Student: The binder covers a largely hydrophobic patch of helix and loops, edged with lysine and arginine, on an SRPBCC family protein from Litoreibacter.

The target is: MKSPDIVVSQEVAAPLKVVWESWADFEGIDKFHDDVRKTTILTQAIPRGVGAVRLCELADGKNEIEEQIVEWEPMRKLGVEFKRTSLPIAQAQADFLFEPLGTDQTRIKMRFSFTPKGLLLRFMKPAMKRKMQRGFEQLLLSNKRFLEAD

The starting design, a three-helix minibinder, is: MSEEEVIEEIDEEAEEVLEETGSLKEAYEVAVEKIREAREKGLLSNADYYVEQIRESYDFITS

Folding the sequences together gives this model.
């Protein structure tokens, strides 16, 4: 990803393979992501890997995001794009980079880029970035807690 | 002056308010006010659309 808007990272006390699988199980994000109430795989024949699409219904009961996997490098990188969303976002993409730090420690780096919906008021983009950055920090922390509790 | 240029000018004014006050709410209120003023001057054809867009973003940020 070139010139991301948001970059966050988290170290997790778990082997690379375990951390990777918790994200590679594309439907399983609702097992740890507090902002997602329910995830459904829309591409039944392709539940993971490039072309897989999930629908995430958000915890607010109002919003949803359809995401498609566009990059798939097992144990190294997962890239997704928003296909459709009810949020005030026109385009967005995220990738997750997985780096082993040792036998039982992995770094997750998440990069995110987005275009706000409509003819934008630039004064709001920094605040949108801050709101989303806090959410992504909590997402990675939730994954850490999920994996370390076992 | 194109609608895009009008919106860009309003955006800059709201950004200045944000920088001066540290208040997203005040900047948002100024932006809404300026959009409505621009409609009254005939500079924007669909002010309600722009107001709704910034309200959706504001609600997202403050939720």

Tutor: All the structures and outcomes here are computed predictions, with no experimental test behind them. Mutations are always in the binder, which has 63 residues, so higher numbers belong to the target.

Student: Do glutamate in place of Asp11, phenylalanine in place of Leu18 and histidine in place of Tyr58 cost us any binding?

Tutor: Yes, much predicted binding is lost. On helix 1, Glu11 keeps aspartate's hydrogen bonds to the target's backbone at Arg122 and Phe123, but loses the Arg122 salt bridge and Leu121 packing. Position 18 stays peripheral. On helix 3, His58 only grazes Met124, which tyrosine packs against. Any of these changes could contribute.

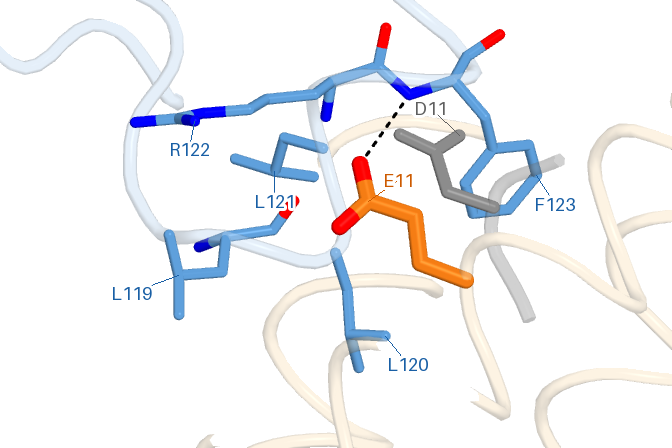
Glutamate in place of Asp11, with the old side chain gray, the new one orange and target residues Leu119 to Phe123 blue. Dashes in these pictures mark polar contacts in a single prediction; the description keeps to bonds found in a majority of the models.

Student: Does binding get worse or better with isoleucine in place of Glu56 and arginine in place of Tyr58?

Tutor: Much worse, the predictions say. Ile56 gains packing against the target's Pro88, but Arg58 leaves Met124 without finding another partner. That loss may outweigh the gain.

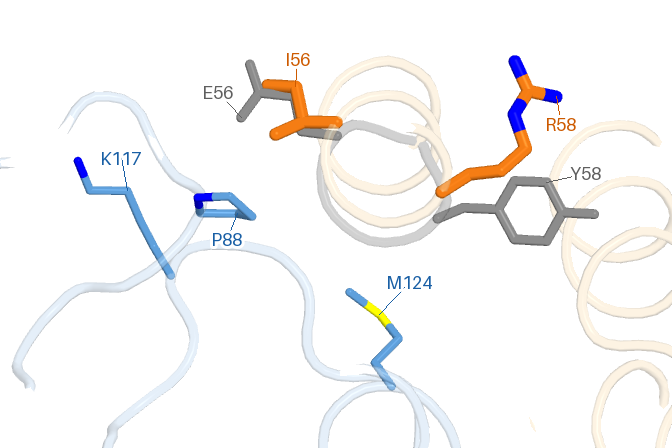
Isoleucine in place of Glu56 and arginine in place of Tyr58, with target Pro88, Lys117 and Met124.

Student: Any benefit from tyrosine in place of Leu24 and histidine in place of Tyr28?

Tutor: None; the pair is a predicted liability. On helix 2, position 24 trades the target's Phe123 for Met124 while keeping Ala127, and position 28 still meets Met124. Less cover for Phe123's hydrophobic ring is one possible cause.

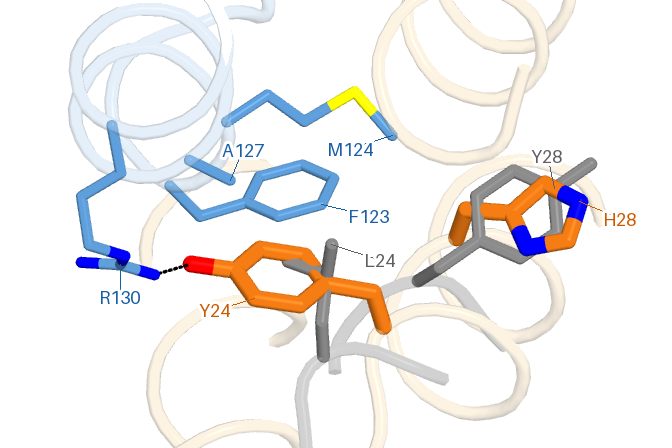
Tyrosine in place of Leu24 and histidine in place of Tyr28, with target Phe123, Met124 and Ala127.

Student: How should alanine in place of Ile54 with threonine in place of Ser57 rank against the starting design?

Tutor: Above it in predicted binding, so this becomes the current lead. Threonine adds a methyl group on helix 3 and packs against the target's Met124 and Met128, which serine only brushes. That may compensate for Ala54 receding from Leu121, and for the binder's Tyr28 and Tyr58 losing their Met124 packing.

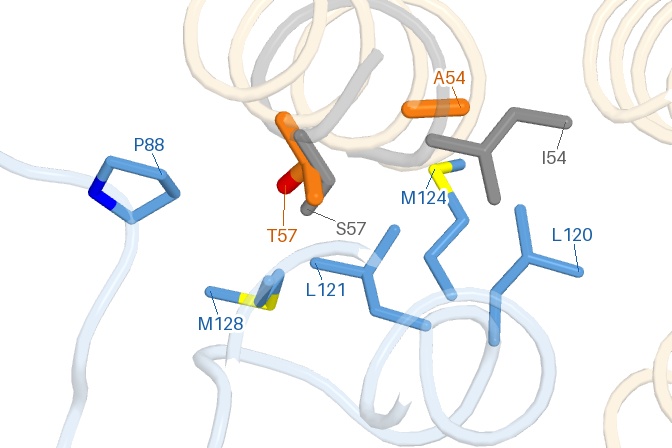
Threonine in place of Ser57 and alanine in place of Ile54, with target Leu121, Met124 and Met128.

Student: Do arginine in place of Glu15 and methionine in place of Ile35 cost us anything?

Tutor: No, predicted binding improves, and both carry forward. Met35 reaches from helix 2 to the target's Leu121, whereas isoleucine has no lasting contact. Position 15 only skims Phe123 either way. Methionine's flexible hydrophobic reach is a plausible explanation, though the mutations aren't separated.

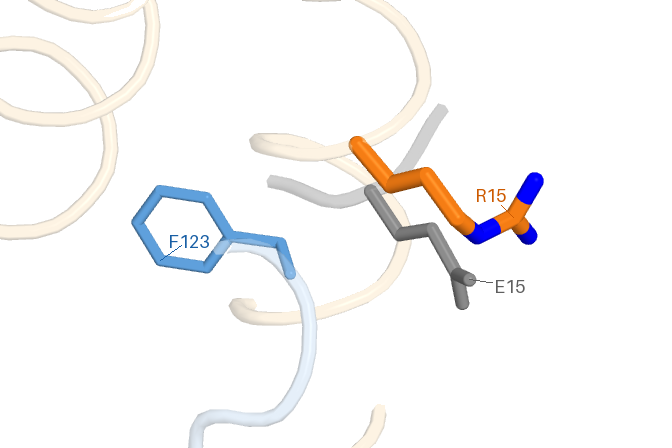
Arginine in place of Glu15, with target Phe123.

Student: Is binding worse or better with glycine in place of Glu8 and glutamate in place of Phe60?

Tutor: Much worse, by prediction. Near the end of helix 3, Phe60 nestles among the target's Leu87, Pro88, Met128, Lys131 and Met132. Glutamate keeps only the first two packing partners and brings its negative charge near the target's Asp60. Position 8 stays off the interface, although glycine could loosen its helix.

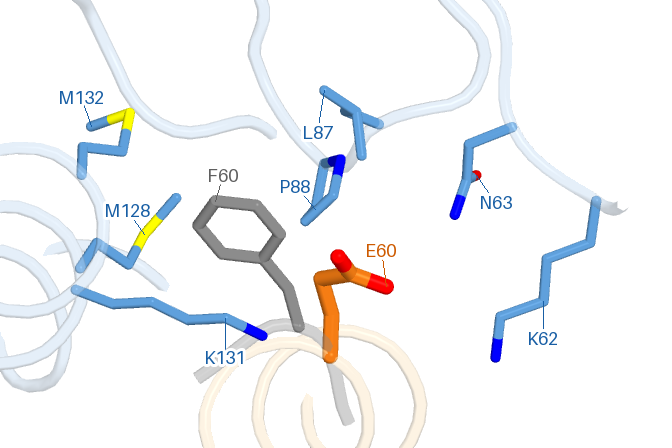
Glutamate in place of Phe60, with target Leu87, Pro88, Met128, Lys131 and Met132.

Student: Any benefit from tryptophan in place of Asp11 and methionine in place of Leu18?

Tutor: None; they are a large predicted liability. Tryptophan lies along the target's loop from Leu120 to Phe123, but the backbone hydrogen bonds disappear, suggesting that bulk cannot replace them. Met18 loses a faint contact with Phe123.

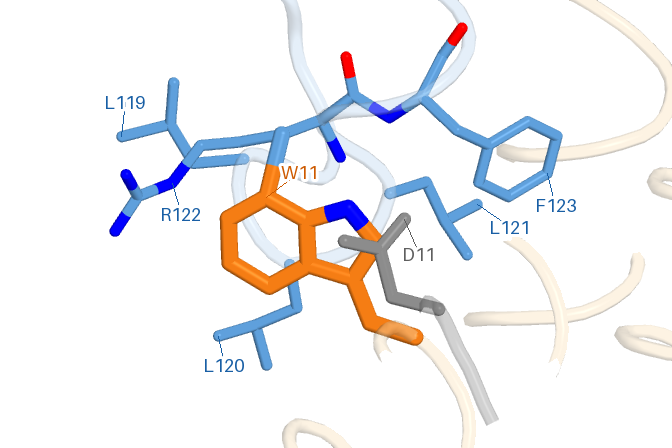
Tryptophan in place of Asp11, with target Leu119 to Phe123.

Student: Where does arginine in place of Gln53 with leucine in place of Phe60 rank?

Tutor: Below the current lead in predicted binding. Leucine retains only the target's Pro88, so hydrophobicity without the broad ring seems insufficient. Arg53 loses glutamine's light contacts, and the binder's Ser63 loses a hydrogen bond to Lys131.

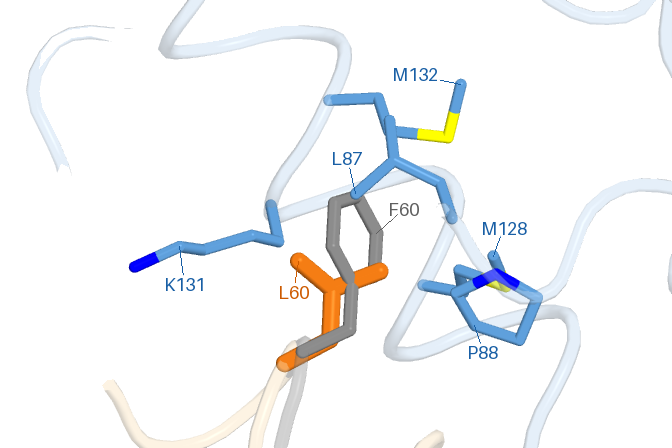
Leucine in place of Phe60, with target Leu87, Pro88, Met128, Lys131 and Met132.

Student: Is there a cost to glycine in place of Ala38, alanine in place of Gln53 and asparagine in place of Asp59?

Tutor: No, this variant gains predicted binding and becomes the current lead. Ala53 packs against the target's Lys117, which glutamine only grazes, while positions 38 and 59 make no steady contact. The binder's Tyr50, Glu56 and Tyr58 gain packing against Leu121, Pro88 and Met124, respectively. Perhaps a smaller residue at 53 lets helix 3 settle closer, but the result belongs to all three mutations.

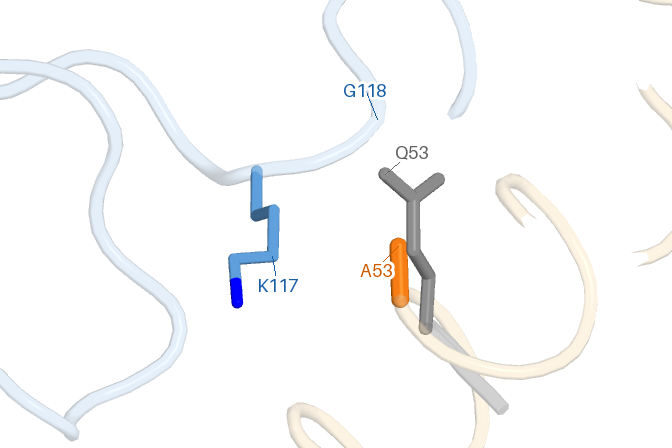
Alanine in place of Gln53, with target Lys117 and Gly118.

Student: Does binding get worse or better with valine in place of Ile7 and phenylalanine in place of Tyr28?

Tutor: Worse, as modelled. On helix 1, Ile7 spans the target's Leu120 and Leu121, while the shorter valine reaches only Leu120. Position 28 remains marginal, and the binder's Tyr58 loses its Met124 packing. Thinner hydrophobic contact may be responsible.

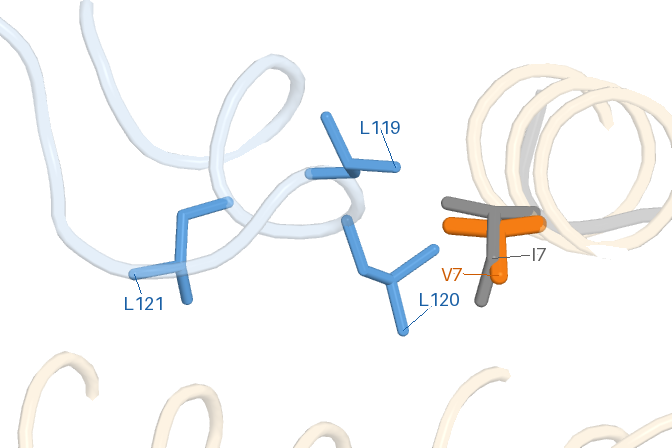
Valine in place of Ile7, with target Leu119, Leu120 and Leu121.

Student: Any benefit from isoleucine in place of Tyr50 and methionine in place of Phe60?

Tutor: None; the predicted loss is large. In the current lead, Tyr50 rests on the target's Leu121, and Phe60 on Leu87, Pro88, Lys131 and Met132. Removing both rings may matter, but the variant cannot be placed reliably, so its contacts are unknown.

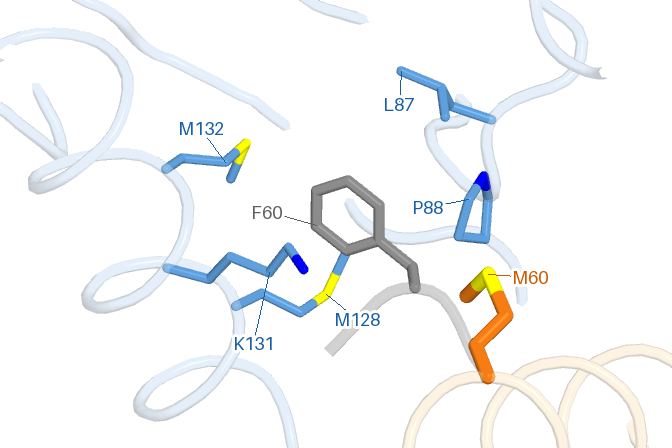
Methionine in place of Phe60, overlaid on the current lead's pose, with target Leu87, Pro88, Lys131 and Met132.

Student: How do serine in place of Asp11, isoleucine in place of Val32 and isoleucine in place of Ala53 rank together?

Tutor: Far below the current lead in the predictions, with no trustworthy binding arrangement to explain why. Serine may be too short for Asp11's hydrogen bonds, and isoleucine may crowd the target's Lys117. Val32 has no steady contact to lose.

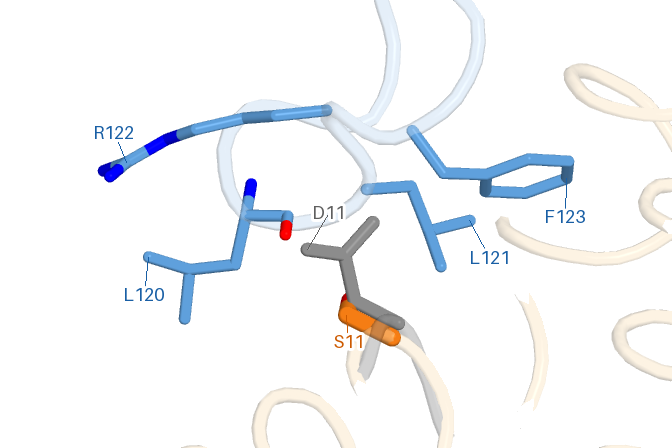
Serine in place of Asp11, overlaid on the current lead's pose, with target Leu120 to Phe123.

Student: Do glutamate in place of Arg15 and aspartate in place of Tyr50 cost us binding?

Tutor: Yes, a great deal, as computed. Glu15 gains a salt bridge to the target's Arg122, and Asp50 a hydrogen bond to the Leu119 backbone. However, binder positions 7, 35 and 50 all lose their packing against Leu121. The new polar contacts apparently cannot repay that.

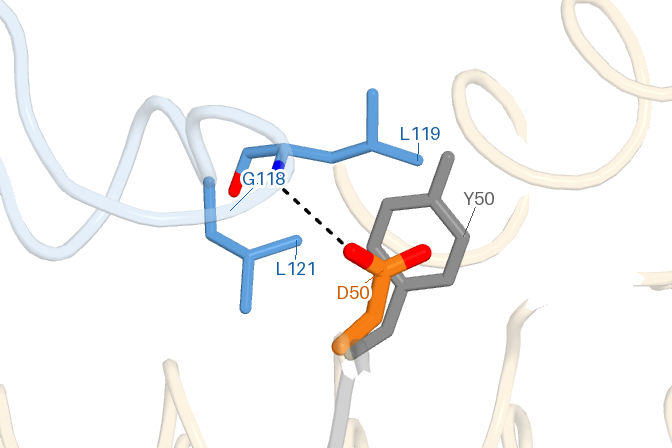
Aspartate in place of Tyr50, with target Gly118, Leu119 and Leu121.

Student: Is binding worse or better with leucine in place of Glu8, aspartate in place of Tyr49 and isoleucine in place of Tyr58?

Tutor: It is expected to be much worse. On helix 3, Tyr49 packs against the target's Lys117 and Gly118 and hydrogen-bonds to the Gly118 backbone. In the variant the binder shifts: Asp49 pairs with Lys131, Leu8 meets Lys117 and Ile58 leaves Met124. These new contacts seem to reflect a poorer fit overall.

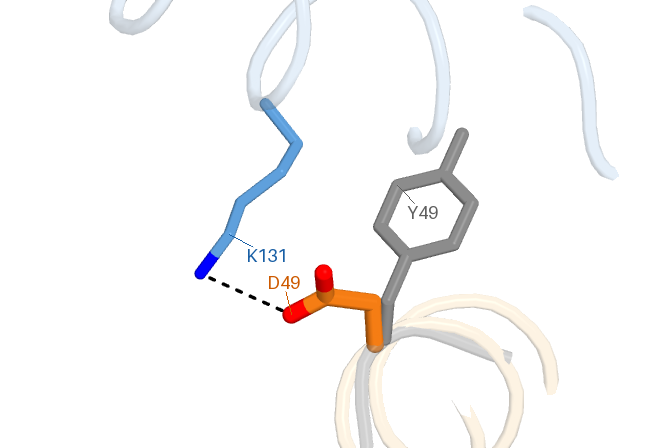
Aspartate in place of Tyr49, with target Lys131 and the earlier binder overlaid on the new pose.

Student: Any benefit from threonine in place of Ala14 and leucine in place of Phe60?

Tutor: None; they are a severe predicted liability, and the placement is too uncertain to give contacts. Ala14, on helix 1, sits against the target's Phe123, where a branched side chain might not fit. Leucine again removes the ring at 60.

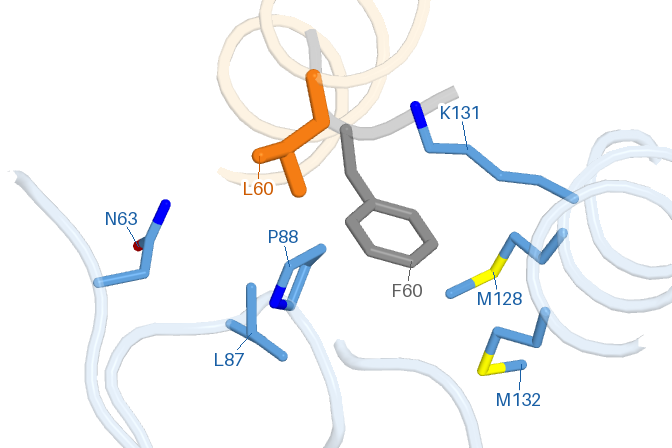
Leucine in place of Phe60, overlaid on the current lead's pose, with target Leu87, Pro88, Lys131 and Met132.

Student: Where does glutamate in place of Arg15 with histidine in place of Tyr58 rank?

Tutor: Far below the current lead in modelled binding. Glu15 packs against the target's Phe123, and the binder's Asp11 regains its Arg122 salt bridge. Yet His58 only brushes Met124, and the binder's Glu4, Ile7 and Leu24 lose Leu120, Leu121 and Met124, respectively. Again, packing seems to matter more than an added salt bridge.

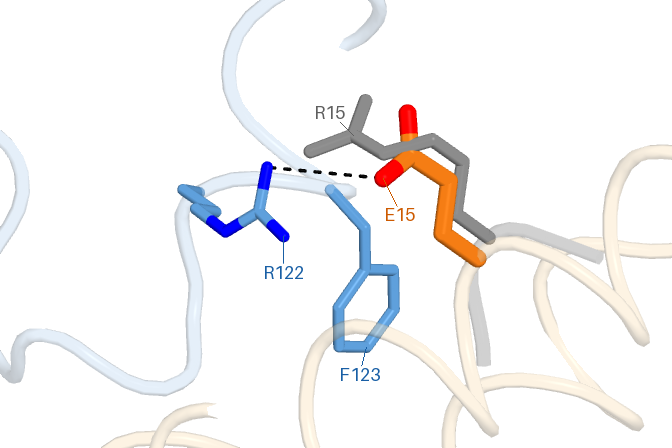
Glutamate in place of Arg15, with target Arg122 and Phe123.

Student: Do glutamate in place of Arg15 and leucine in place of Tyr49 cost us anything?

Tutor: Yes, predicted binding falls sharply. Leu49 loses tyrosine's packing and its hydrogen bond to the target's Gly118, while position 15 remains marginal. The binder shifts in both variants that replace Tyr49, which suggests that this residue helps set its orientation.

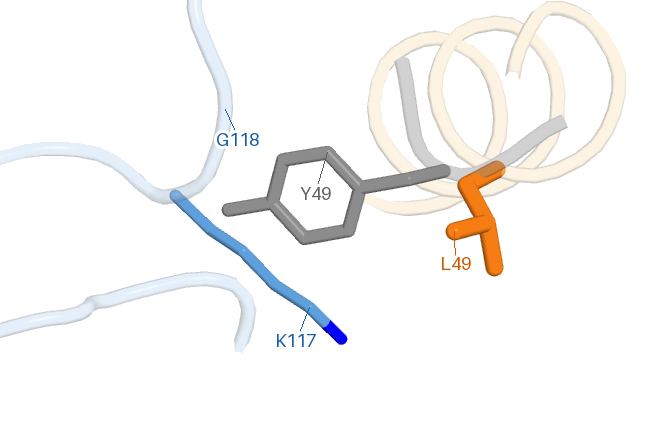
Leucine in place of Tyr49, with target Lys117 and Gly118.

Student: Does binding get worse or better with tryptophan in place of Met35 and serine in place of Thr57?

Tutor: Much worse, the predictions say. Trp35 loses the target's Leu121, as do the binder's Ile7 and Asp11. Ser57 merely skims Pro88, Met124 and Met128, where threonine packs. One side chain may be too bulky and the other too small.

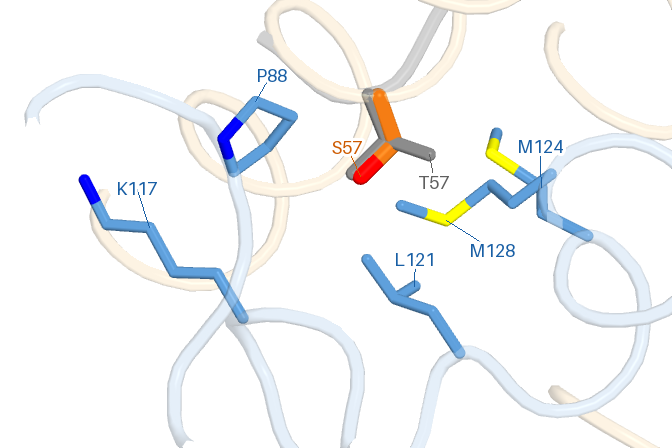
Serine in place of Thr57, with target Pro88, Met124 and Met128.

Student: Which design is best overall?

Tutor: The current lead, whose predicted binding is far better than the starting design's and whose interface is modelled with confidence. It carries Arg15, Met35, Gly38, Ala53, Ala54, Thr57 and Asn59.

Its sequence is: MSEEEVIEEIDEEAREVLEETGSLKEAYEVAVEKMREGREKGLLSNADYYVEAARETYNFITS

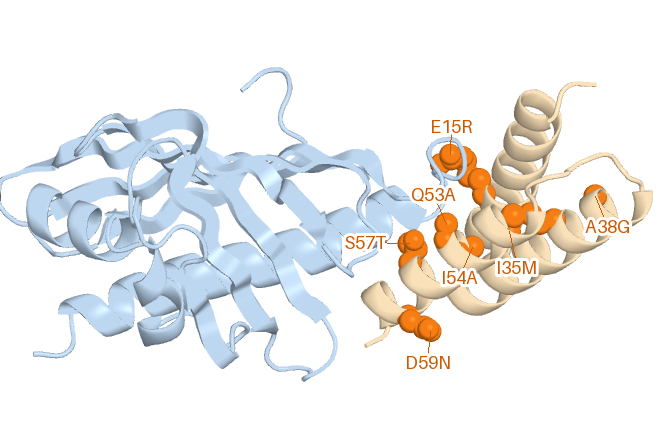
The final complex, with the target pale blue, the binder pale orange and side chains that differ from the start as orange spheres.

Student: What does this target want from a binder?

Tutor: Since the mutations come in groups, each preference is an inference. The predictions favor hydrogen bonds to the target's loop backbone, from aspartate at binder position 11 and tyrosine at 49, surrounded by closely fitted hydrophobic packing. The binder's Ile7, Met35 and Tyr50 gather around the target's Leu121, while small alanines at 14, 27 and 31 accommodate Phe123.

Along helix 3, they favor a small residue at 53 beside the target's Lys117, and threonine at 57, tyrosine at 58 and isoleucine at 61 over the methionine-rich surface around Met124. Phenylalanine at 60 spans the gap from Leu87 and Pro88 to Lys131 and Met132.

They disfavor replacing Asp11 or the rings at 49, 50, 58 and 60, trimming positions 7 or 57, and putting a bulky ring at 35. Every variant restoring glutamate at 15 also fares poorly, though its own contacts don't explain why. Above all, the predictions favor keeping the packing and backbone hydrogen bonds over trading them for a salt bridge.